# Designing an antibody against a DksA C4-type domain-containing protein

The target, a DksA C4-type domain-containing protein from Bacteroidales: MRTERYNEDDFNGFVEELINSSRLEGKESGIAKQMLDKGYDSLSEKQRYIFDKAIENNTVAECQRCGVDIPWCEMLEALDNGGYCGYCQHMMEKINEE

The starting antibody Fv, with heavy (H:) and light (L:) chains each numbered sequentially: VH: EVQLVQSGAEVKKPGASVKVSCKASGYTFTIDWLYWVRQAPGQGLEWIGEIDFTNGQANFNEKFKSRATLTVDTSTSTAYLELSSLRSEDTAVYYCARVSSTSYWGQGTLVTVSS VL: DIQMTQSPSSLSASVGDRVTITCKASQNIYSYFAWFQQKPGKAPKGLIYSASSLYSGVPSRFSGSGSGTDFTLTISSLQPEDFATYYCQQRFGLPWTFGQGTKVEIK

Computed backbone of the complex, before any changes:
Amino acid sequence: MRTERYNEDDFNGFVEELINSSRLEGKESGIAKQMLDKGYDSLSEKQRYIFDKAIENNTVAECQRCGVDIPWCEMLEALDNGGYCGYCQHMMEKINEE
Amino acid sequence: EVQLVQSGAEVKKPGASVKVSCKASGYTFTIDWLYWVRQAPGQGLEWIGEIDFTNGQANFNEKFKSRATLTVDTSTSTAYLELSSLRSEDTAVYYCARVSSTSYWGQGTLVTVSS
Amino acid sequence: DIQMTQSPSSLSASVGDRVTITCKASQNIYSYFAWFQQKPGKAPKGLIYSASSLYSGVPSRFSGSGSGTDFTLTISSLQPEDFATYYCQQRFGLPWTFGQGTKVEIK
Repeated sequence: MRTERYNEDDFNGFVEELINSSRLEGKESGIAKQMLDKGYDSLSEKQRYIFDKAIENNTVAECQRCGVDIPWCEMLEALDNGGYCGYCQHMMEKINEE
Repeated sequence: EVQLVQSGAEVKKPGASVKVSCKASGYTFTIDWLYWVRQAPGQGLEWIGEIDFTNGQANFNEKFKSRATLTVDTSTSTAYLELSSLRSEDTAVYYCARVSSTSYWGQGTLVTVSS
Repeated sequence: DIQMTQSPSSLSASVGDRVTITCKASQNIYSYFAWFQQKPGKAPKGLIYSASSLYSGVPSRFSGSGSGTDFTLTISSLQPEDFATYYCQQRFGLPWTFGQGTKVEIK
């Protein structure tokens, strides 16, 4: 995951969801809480490596149908639906109902 | 490394049908969706349709919907485009492609339609 | 159908030049947008997906920007291997559609 995306809307909301859903291990969760409280720039080089890996391991890079970067607000659903953005998930569900 | 390998060139007469294959090889992950594009000589790219490799669900460009059939055979990791009622303007290179951050395209299949 | 209009249709440039190609969509397509490079006799190669994300293995001299209706491909310092035809593509509405292409030639 490109770290430029950490500045997008809903990134902090996604990190909160990872913590609250217990998807992060103990040290990852602690570093994520520090990032939320004090910002990404407050993390040491070693902490950034751990944090960036935790994000990478808990994301879908792009939609498996259309290739869009999946918005942070759709990311947990994408992990569970086979890697689709919300638009493509809707399109696939609509076609099956018809 | 994933490769999409297409069937060889075809020469057809007007009114005939053609079936182009696209086989995934060297594959270490699941293909979900695959789309087909054609390019007439010296022209741009035209999207024909797409198919979900896992269940055969397909969407078409309305221009081709009455003549095109998309299918998959998951046991051989192969997708097929069949185009019927061929005309001379169907002469083109036909490509299969997958949407991915690694960009996978087949090598193309030249279909020539001439009387 | 969503129309994709590229500008310019062709350009001539020298090695080292900064090259900019634009693409306009006939309606809002958000960031459901990609750039491709094609050399004669070869399949297209993906450069940019999601409007601004580089495909794996694409050199960092390529960049994409824009959202909505206006999109730009930039090559910061043109190299000999970059002389090709470039296509934009929308992936929002069916059918998916491409721009008419921009041929980049050696000056």

All structures and effects on binding described here are computed, and none has been tested in the lab.

## Trial 1: E to W at H:50 and Y to L at L:32

H:E50, in CDR-H2, forms a salt bridge with the target's R65 (target residues carry no prefix). L:Y32, in CDR-L1, rests against C66, V68 and Y87. With both swapped, the binder is predicted to bind more weakly than the parent sequence, meaning the best design so far.

The variant has no reliable modeled pose, so its contacts are unknown. Losing either the charge pair or the broad aromatic ring could be responsible. Neither swap is kept.

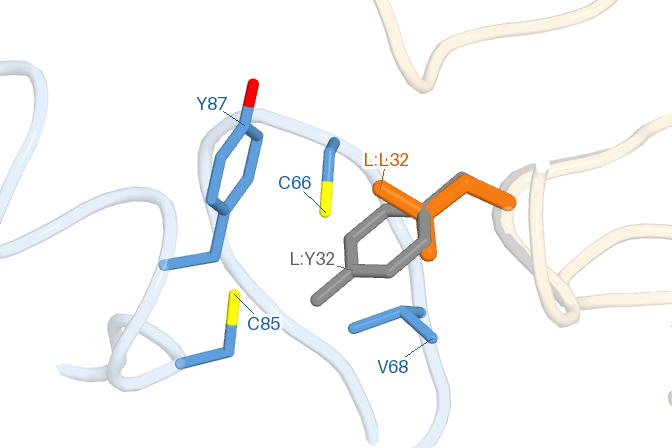
Y to L at L:32, laid onto the parent's pose near C66, V68, C85 and Y87, with the old side chain gray, the new one orange and target residues blue. Only one of the repeated predictions is pictured each time, with dashes for its possible hydrogen bonds; the text goes by what most predictions agree on, which may be fewer bonds.

## Trial 2: V to A at H:99

H:V99 sits in CDR-H3, against R65 and C66. With alanine here, the binder may well grip the target more tightly, according to the prediction.

H:A99 touches only C66. Less contact can be an advantage if the branched valine crowds the target loop, which is a plausible reading here. The swap joins the parent sequence.

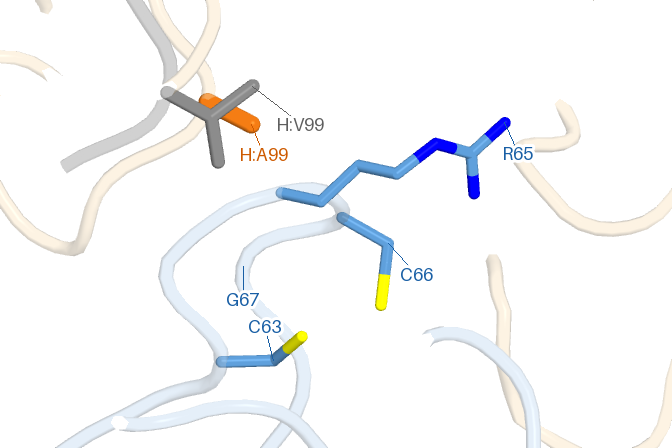
V to A at H:99, with the target's C63, R65, C66 and G67.

## Trial 3: Y to R at L:49

L:Y49 is a framework residue that only grazes R2, G67 and D69. Arginine in its place probably leaves the modeled binder holding on more tightly.

L:R49 lies along E62, forms salt bridges with E62 and D69, and hydrogen bonds to the G67 backbone. Across the interface, H:Q57 picks up contact with I95. Pairing with the acidic patch seems to outweigh the nearby positive charge of R2. The arginine is carried forward.

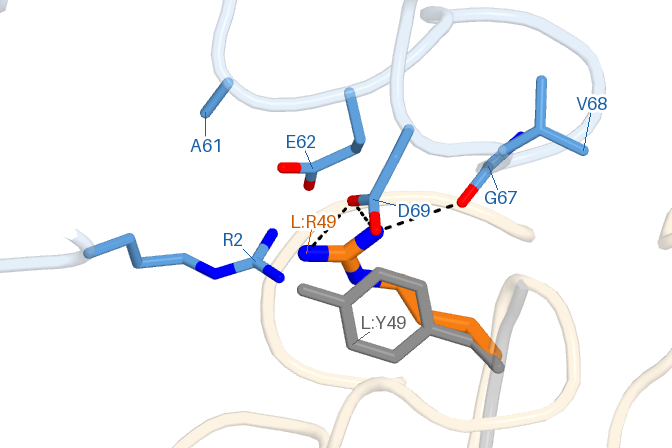
Y to R at L:49, with the target's R2, A61, E62, G67, V68 and D69.

## Trial 4: S to Y at H:101 and S to K at L:31

H:S101, in CDR-H3, hydrogen bonds to E62 through its backbone, while L:S31, in CDR-L1, just brushes V68. Together, the swaps improve predicted binding.

H:Y101 keeps the backbone bond, and L:K31 is still at the fringe of V68. These contacts don't explain the gain, and neither swap can take the credit alone. Both enter the parent sequence.

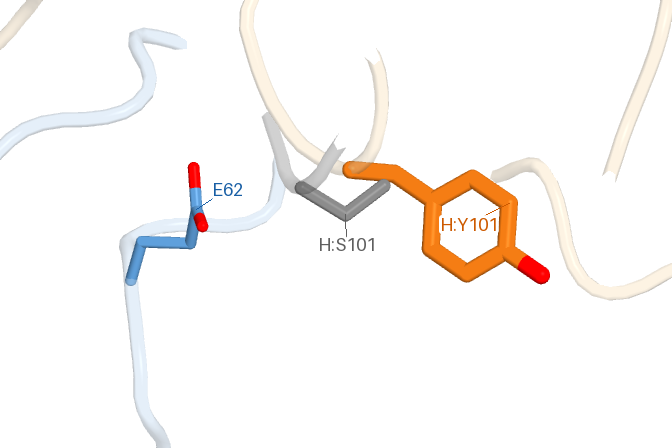
S to Y at H:101, with the target's E62.

## Trial 5: S to K at L:53 and F to M at L:92

L:S53, in CDR-L2, hydrogen bonds to D69. L:F92, in CDR-L3, leans on Y87 and bonds to it through the backbone. This variant is expected to bind much more weakly than the parent sequence.

L:K53 gains a salt bridge to D69 and L:M92 keeps both links to Y87, but L:S50 no longer nestles against D69. Lysine may disturb its neighbors, or methionine may be a poor substitute for the ring. Both swaps are dropped.

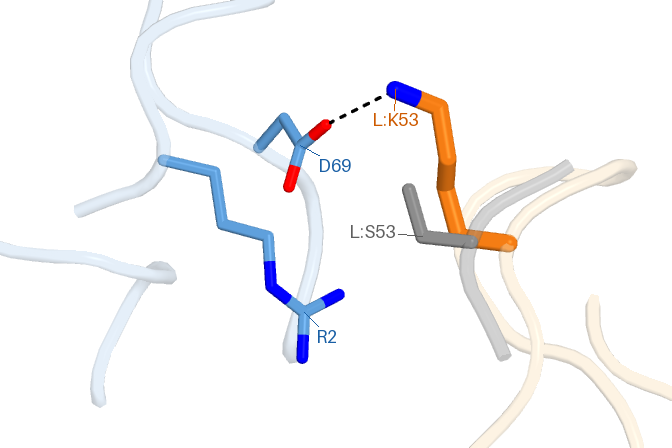
S to K at L:53, with the target's R2 and D69.

## Trial 6: S to T at L:50

L:S50, in CDR-L2, fits against V68 and D69 and hydrogen bonds to the D69 backbone. With threonine, the model suggests a looser hold on the target.

The local contacts survive, but H:D32 loses touch with Q64, and H:S100 with E62. Perhaps the extra methyl group nudges the whole binder in a spot with little spare room. Serine stays.

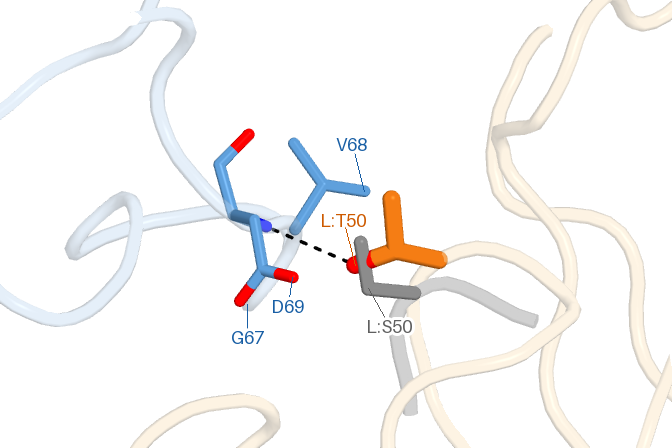
S to T at L:50, with the target's G67, V68 and D69.

## Trial 7: R to Y at L:49

This swap restores the starting tyrosine where L:R49 engages E62, D69 and the G67 backbone. It probably leaves the modeled binder far less tightly bound.

L:Y49 offers only a hydrogen bond to D69. H:Q57 also lets go of M92 and I95, and H:S100 of E62. A neutral side chain cannot replace the salt bridges, which may help seat the heavy chain too. Arginine stays.

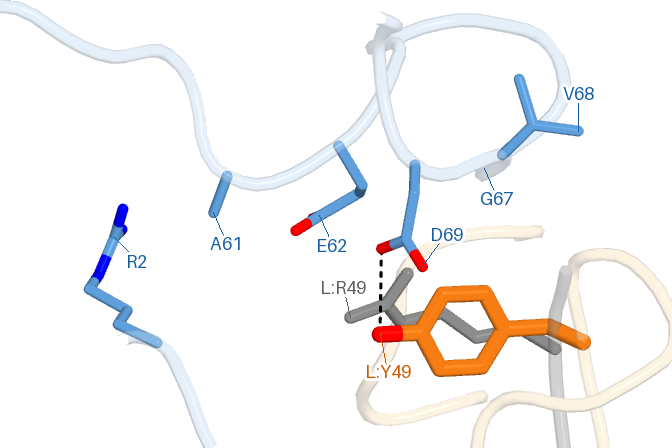
R to Y at L:49, with the target's R2, A61, E62, G67, V68 and D69.

## Trial 8: S to R at L:50

Here arginine replaces the serine tucked against V68 and D69. The swap sharply weakens predicted binding.

No trustworthy pose emerges. Although the acidic D69 is close, the threonine and arginine results together suggest that this position needs something small. The parent sequence is unchanged.

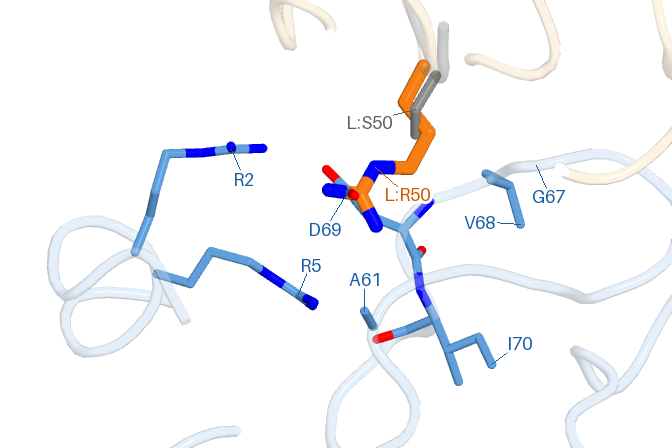
S to R at L:50, laid onto the parent's pose near R2, R5, A61, G67, V68, D69 and I70.

## Trial 9: W to L at H:33 and S to H at H:100

H:W33, in CDR-H1, spans R65, Y84 and M92 and hydrogen bonds to Y84. H:S100, in CDR-H3, touches E62. The double variant is computed to bind far more weakly than the parent sequence.

H:L33 reaches R65 and M92 but misses Y84, and H:H100 only skims E62 and Q64. H:D32 loses Q64, H:A99 loses C66, and H:Q57 loses its bond to M92. The missing indole ring is a likely cause, though histidine may contribute. Neither swap is kept.

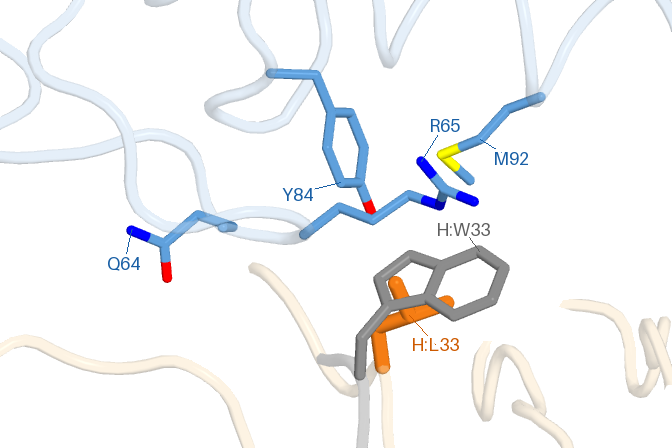
W to L at H:33, with the target's Q64, R65, Y84 and M92.

## Trial 10: T to G at H:102

H:T102, in CDR-H3, makes no lasting contact with the target. With glycine, the binder is expected to bind about as before.

H:G102 comes just within reach of E62, while H:S100 gains contact with Q64 and hydrogen bonds to the backbones of C63 and Q64. A more flexible loop could cost as much as those bonds return. Threonine stays.

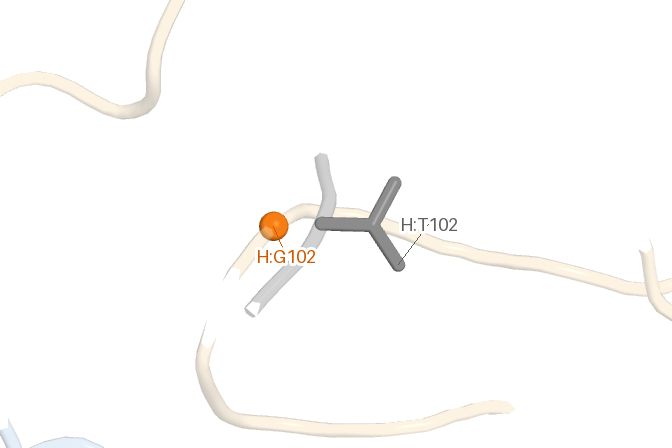
T to G at H:102, with no target residue close enough to be drawn.

## Trial 11: Q to L at H:57

H:Q57, in CDR-H2, rests on I95 and hydrogen bonds to the M92 backbone. Leucine probably leaves the modeled binder about as tightly bound.

H:L57 keeps the I95 contact without the hydrogen bond. Either that bond matters little, or a nonpolar side chain beside isoleucine makes up for it. The parent sequence keeps glutamine.

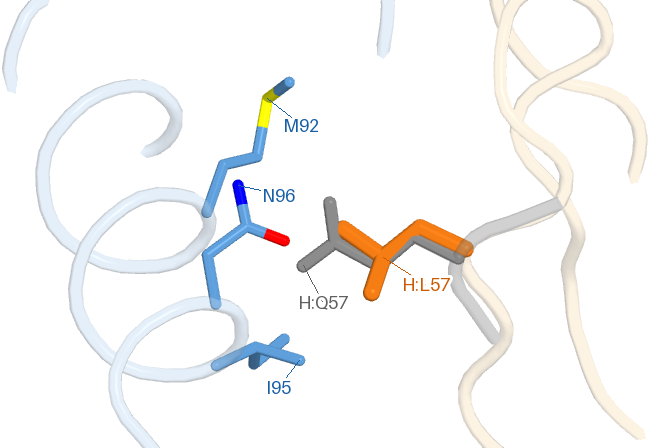
Q to L at H:57, with the target's M92, I95 and N96.

## Trial 12: S to D at L:53

Aspartate replaces the serine that hydrogen bonds to D69. The swap weakens predicted binding.

L:D53 forms a salt bridge with R2 but puts a negative charge beside D69, and L:S50 loses its snug fit against D69. With opposite target charges so close together, a small neutral residue may be the best compromise. Serine stays.

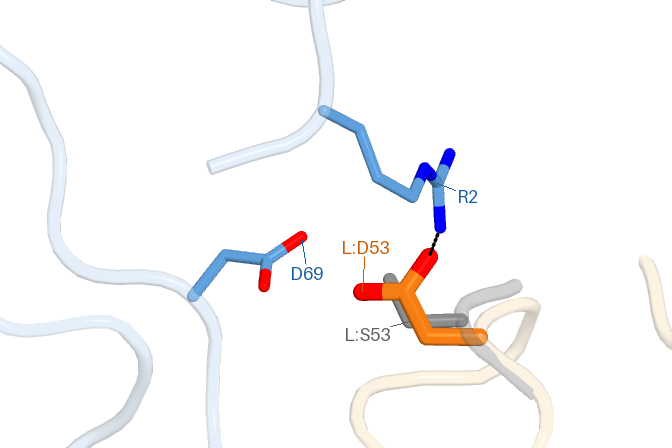
S to D at L:53, with the target's R2 and D69.

## Trial 13: W to Q at H:33 and S to R at L:53

These swaps replace the ring covering R65, Y84 and M92 and the serine bonded to D69. The result is predicted to bind much more weakly than the parent sequence.

H:Q33 touches only R65, and H:D32 and H:Q57 lose their contacts. L:R53 forms salt bridges with E4 and D69 but sits near the positive R2. Lost surface coverage and charge repulsion could both play a part. Both swaps are discarded.

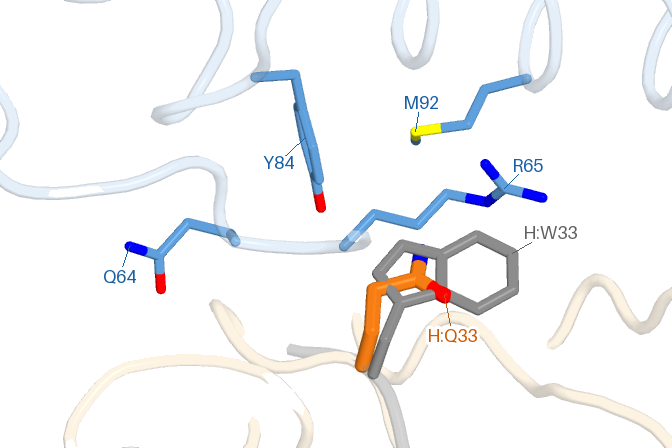
W to Q at H:33, with the target's Q64, R65, Y84 and M92.

## Trial 14: A to V at H:99

H:A99, which touches C66, goes back to valine. In the prediction, the binder may well hold the target less firmly.

Valine regains R65, but neighboring H:S100 comes away from E62. This agrees with trial 2 and suggests that extra bulk here displaces CDR-H3. Alanine stays.

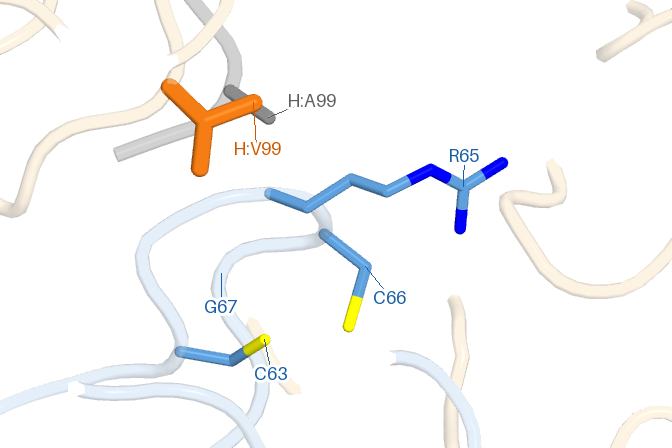
A to V at H:99, with the target's C63, R65, C66 and G67.

## Trial 15: Y to F at H:101 and R to Y at L:49

H:Y101 bonds to E62 through its backbone, and L:R49 pairs with E62 and D69. Swapping both probably leaves the modeled complex much weaker.

H:F101 lies against E62 without the backbone bond. L:Y49 touches E62 and hydrogen bonds to it and to R2, while H:Q57 loses its bond to M92. Removing the arginine alone causes a large predicted loss in trial 7, so this says little about phenylalanine. Neither swap is kept.

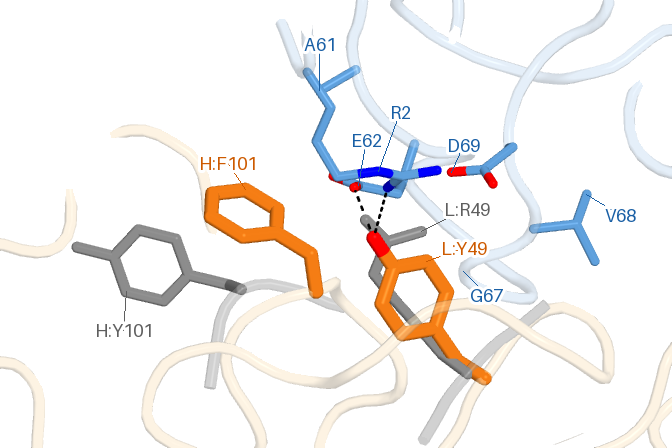
R to Y at L:49 and Y to F at H:101, with the target's R2, A61, E62, G67, V68 and D69.

## Trial 16: W to Q at H:33

Glutamine now replaces the tryptophan over R65, Y84 and M92 with no accompanying swap. It weakens predicted binding.

H:Q33 touches R65 and Y84 but loses M92 and the hydrogen bond to Y84. Contacts at H:D32, H:Q57 and L:S50 slip too, so the ring appears to brace the wider interface. The loss is milder than in trial 13, implying that L:R53 adds its own cost there. Tryptophan stays.

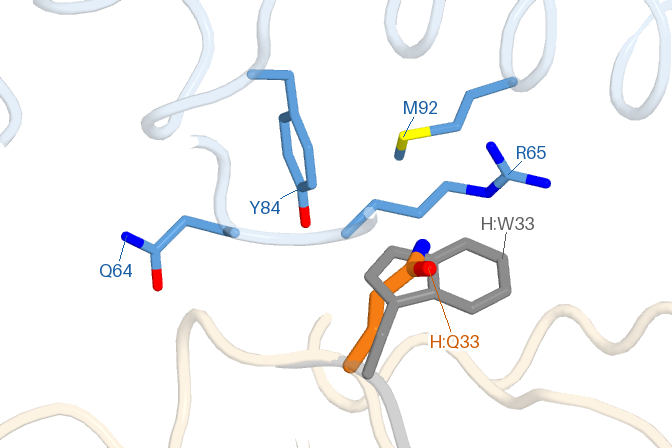
W to Q at H:33, alongside the target's Q64, R65, Y84 and M92.

## Trial 17: D to L at H:32 and W to Q at H:33

In CDR-H1, H:D32 sits against Q64, next to the tryptophan spanning R65, Y84 and M92. With both swapped, the binder is expected to bind more weakly than the parent sequence.

H:L32 keeps Q64, and H:Q33 touches Q64 and R65 and hydrogen bonds to Y84. H:Q57 shifts from M92 and I95 to N96, and L:S50 eases off D69. Leucine does not appear to compensate for the missing ring. Both swaps are dropped.

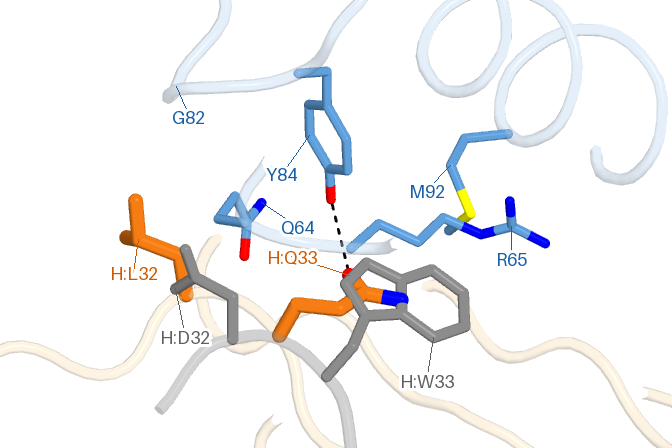
W to Q at H:33 and D to L at H:32, with the target's Q64, R65, G82, Y84 and M92.

## Trial 18: R to W at L:49

Tryptophan replaces the arginine that links E62, D69 and the G67 backbone. The model points to a much looser grip on the target.

L:W49 keeps the G67 bond, touches V68 and hydrogen bonds to D69, and L:Y32 gains C85. But the salt bridges are gone, and H:S100 loses E62. As with tyrosine, aromatic contact seems unable to stand in for positive charge. Arginine stays.

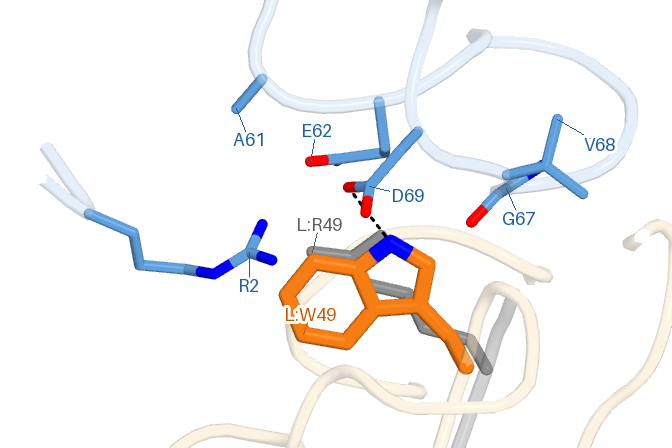
R to W at L:49, with the target's R2, A61, E62, G67, V68 and D69.

## The final design

The best design overall comes from trial 4: VH: EVQLVQSGAEVKKPGASVKVSCKASGYTFTIDWLYWVRQAPGQGLEWIGEIDFTNGQANFNEKFKSRATLTVDTSTSTAYLELSSLRSEDTAVYYCARASYTSYWGQGTLVTVSS VL: DIQMTQSPSSLSASVGDRVTITCKASQNIYKYFAWFQQKPGKAPKGLIRSASSLYSGVPSRFSGSGSGTDFTLTISSLQPEDFATYYCQQRFGLPWTFGQGTKVEIK

It carries V to A at H:99, S to Y at H:101, S to K at L:31 and Y to R at L:49. Its modeled interface is confident, and it is predicted to bind far better than the starting antibody.

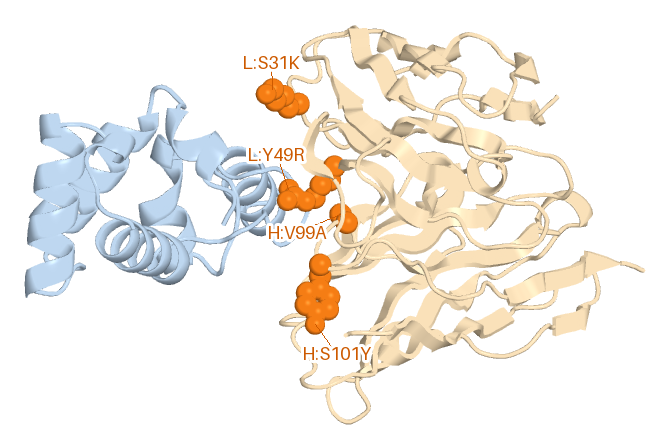
The whole final complex, with the target pale blue, the binder pale orange and the side chains that differ from the start as orange spheres.

## What this target wants from a binder

The predictions favor a binder that wraps the target loop from E62 to D69 and reaches across to Y84, Y87, M92 and I95. The clearest preferences are arginine at L:49, pairing with E62 and D69, and tryptophan at H:33, covering R65, Y84 and M92. Close to the loop, they favor small side chains: alanine at H:99 and serine at L:50 and L:53. H:Y101 and L:K31 are favored as a pair, for unclear reasons.

The modeled interface also rests on H:E50 pairing with R65, L:Y32 and L:F92 against Y87, and L:R91 and L:W96 against C66, though no trial isolates their contributions. H:57 tolerates leucine, and H:102 glycine.

The predictions argue against an aromatic residue at L:49, a smaller side chain at H:33, added bulk at H:99 or L:50, and charge at L:53, where a new salt bridge never comes with a better design.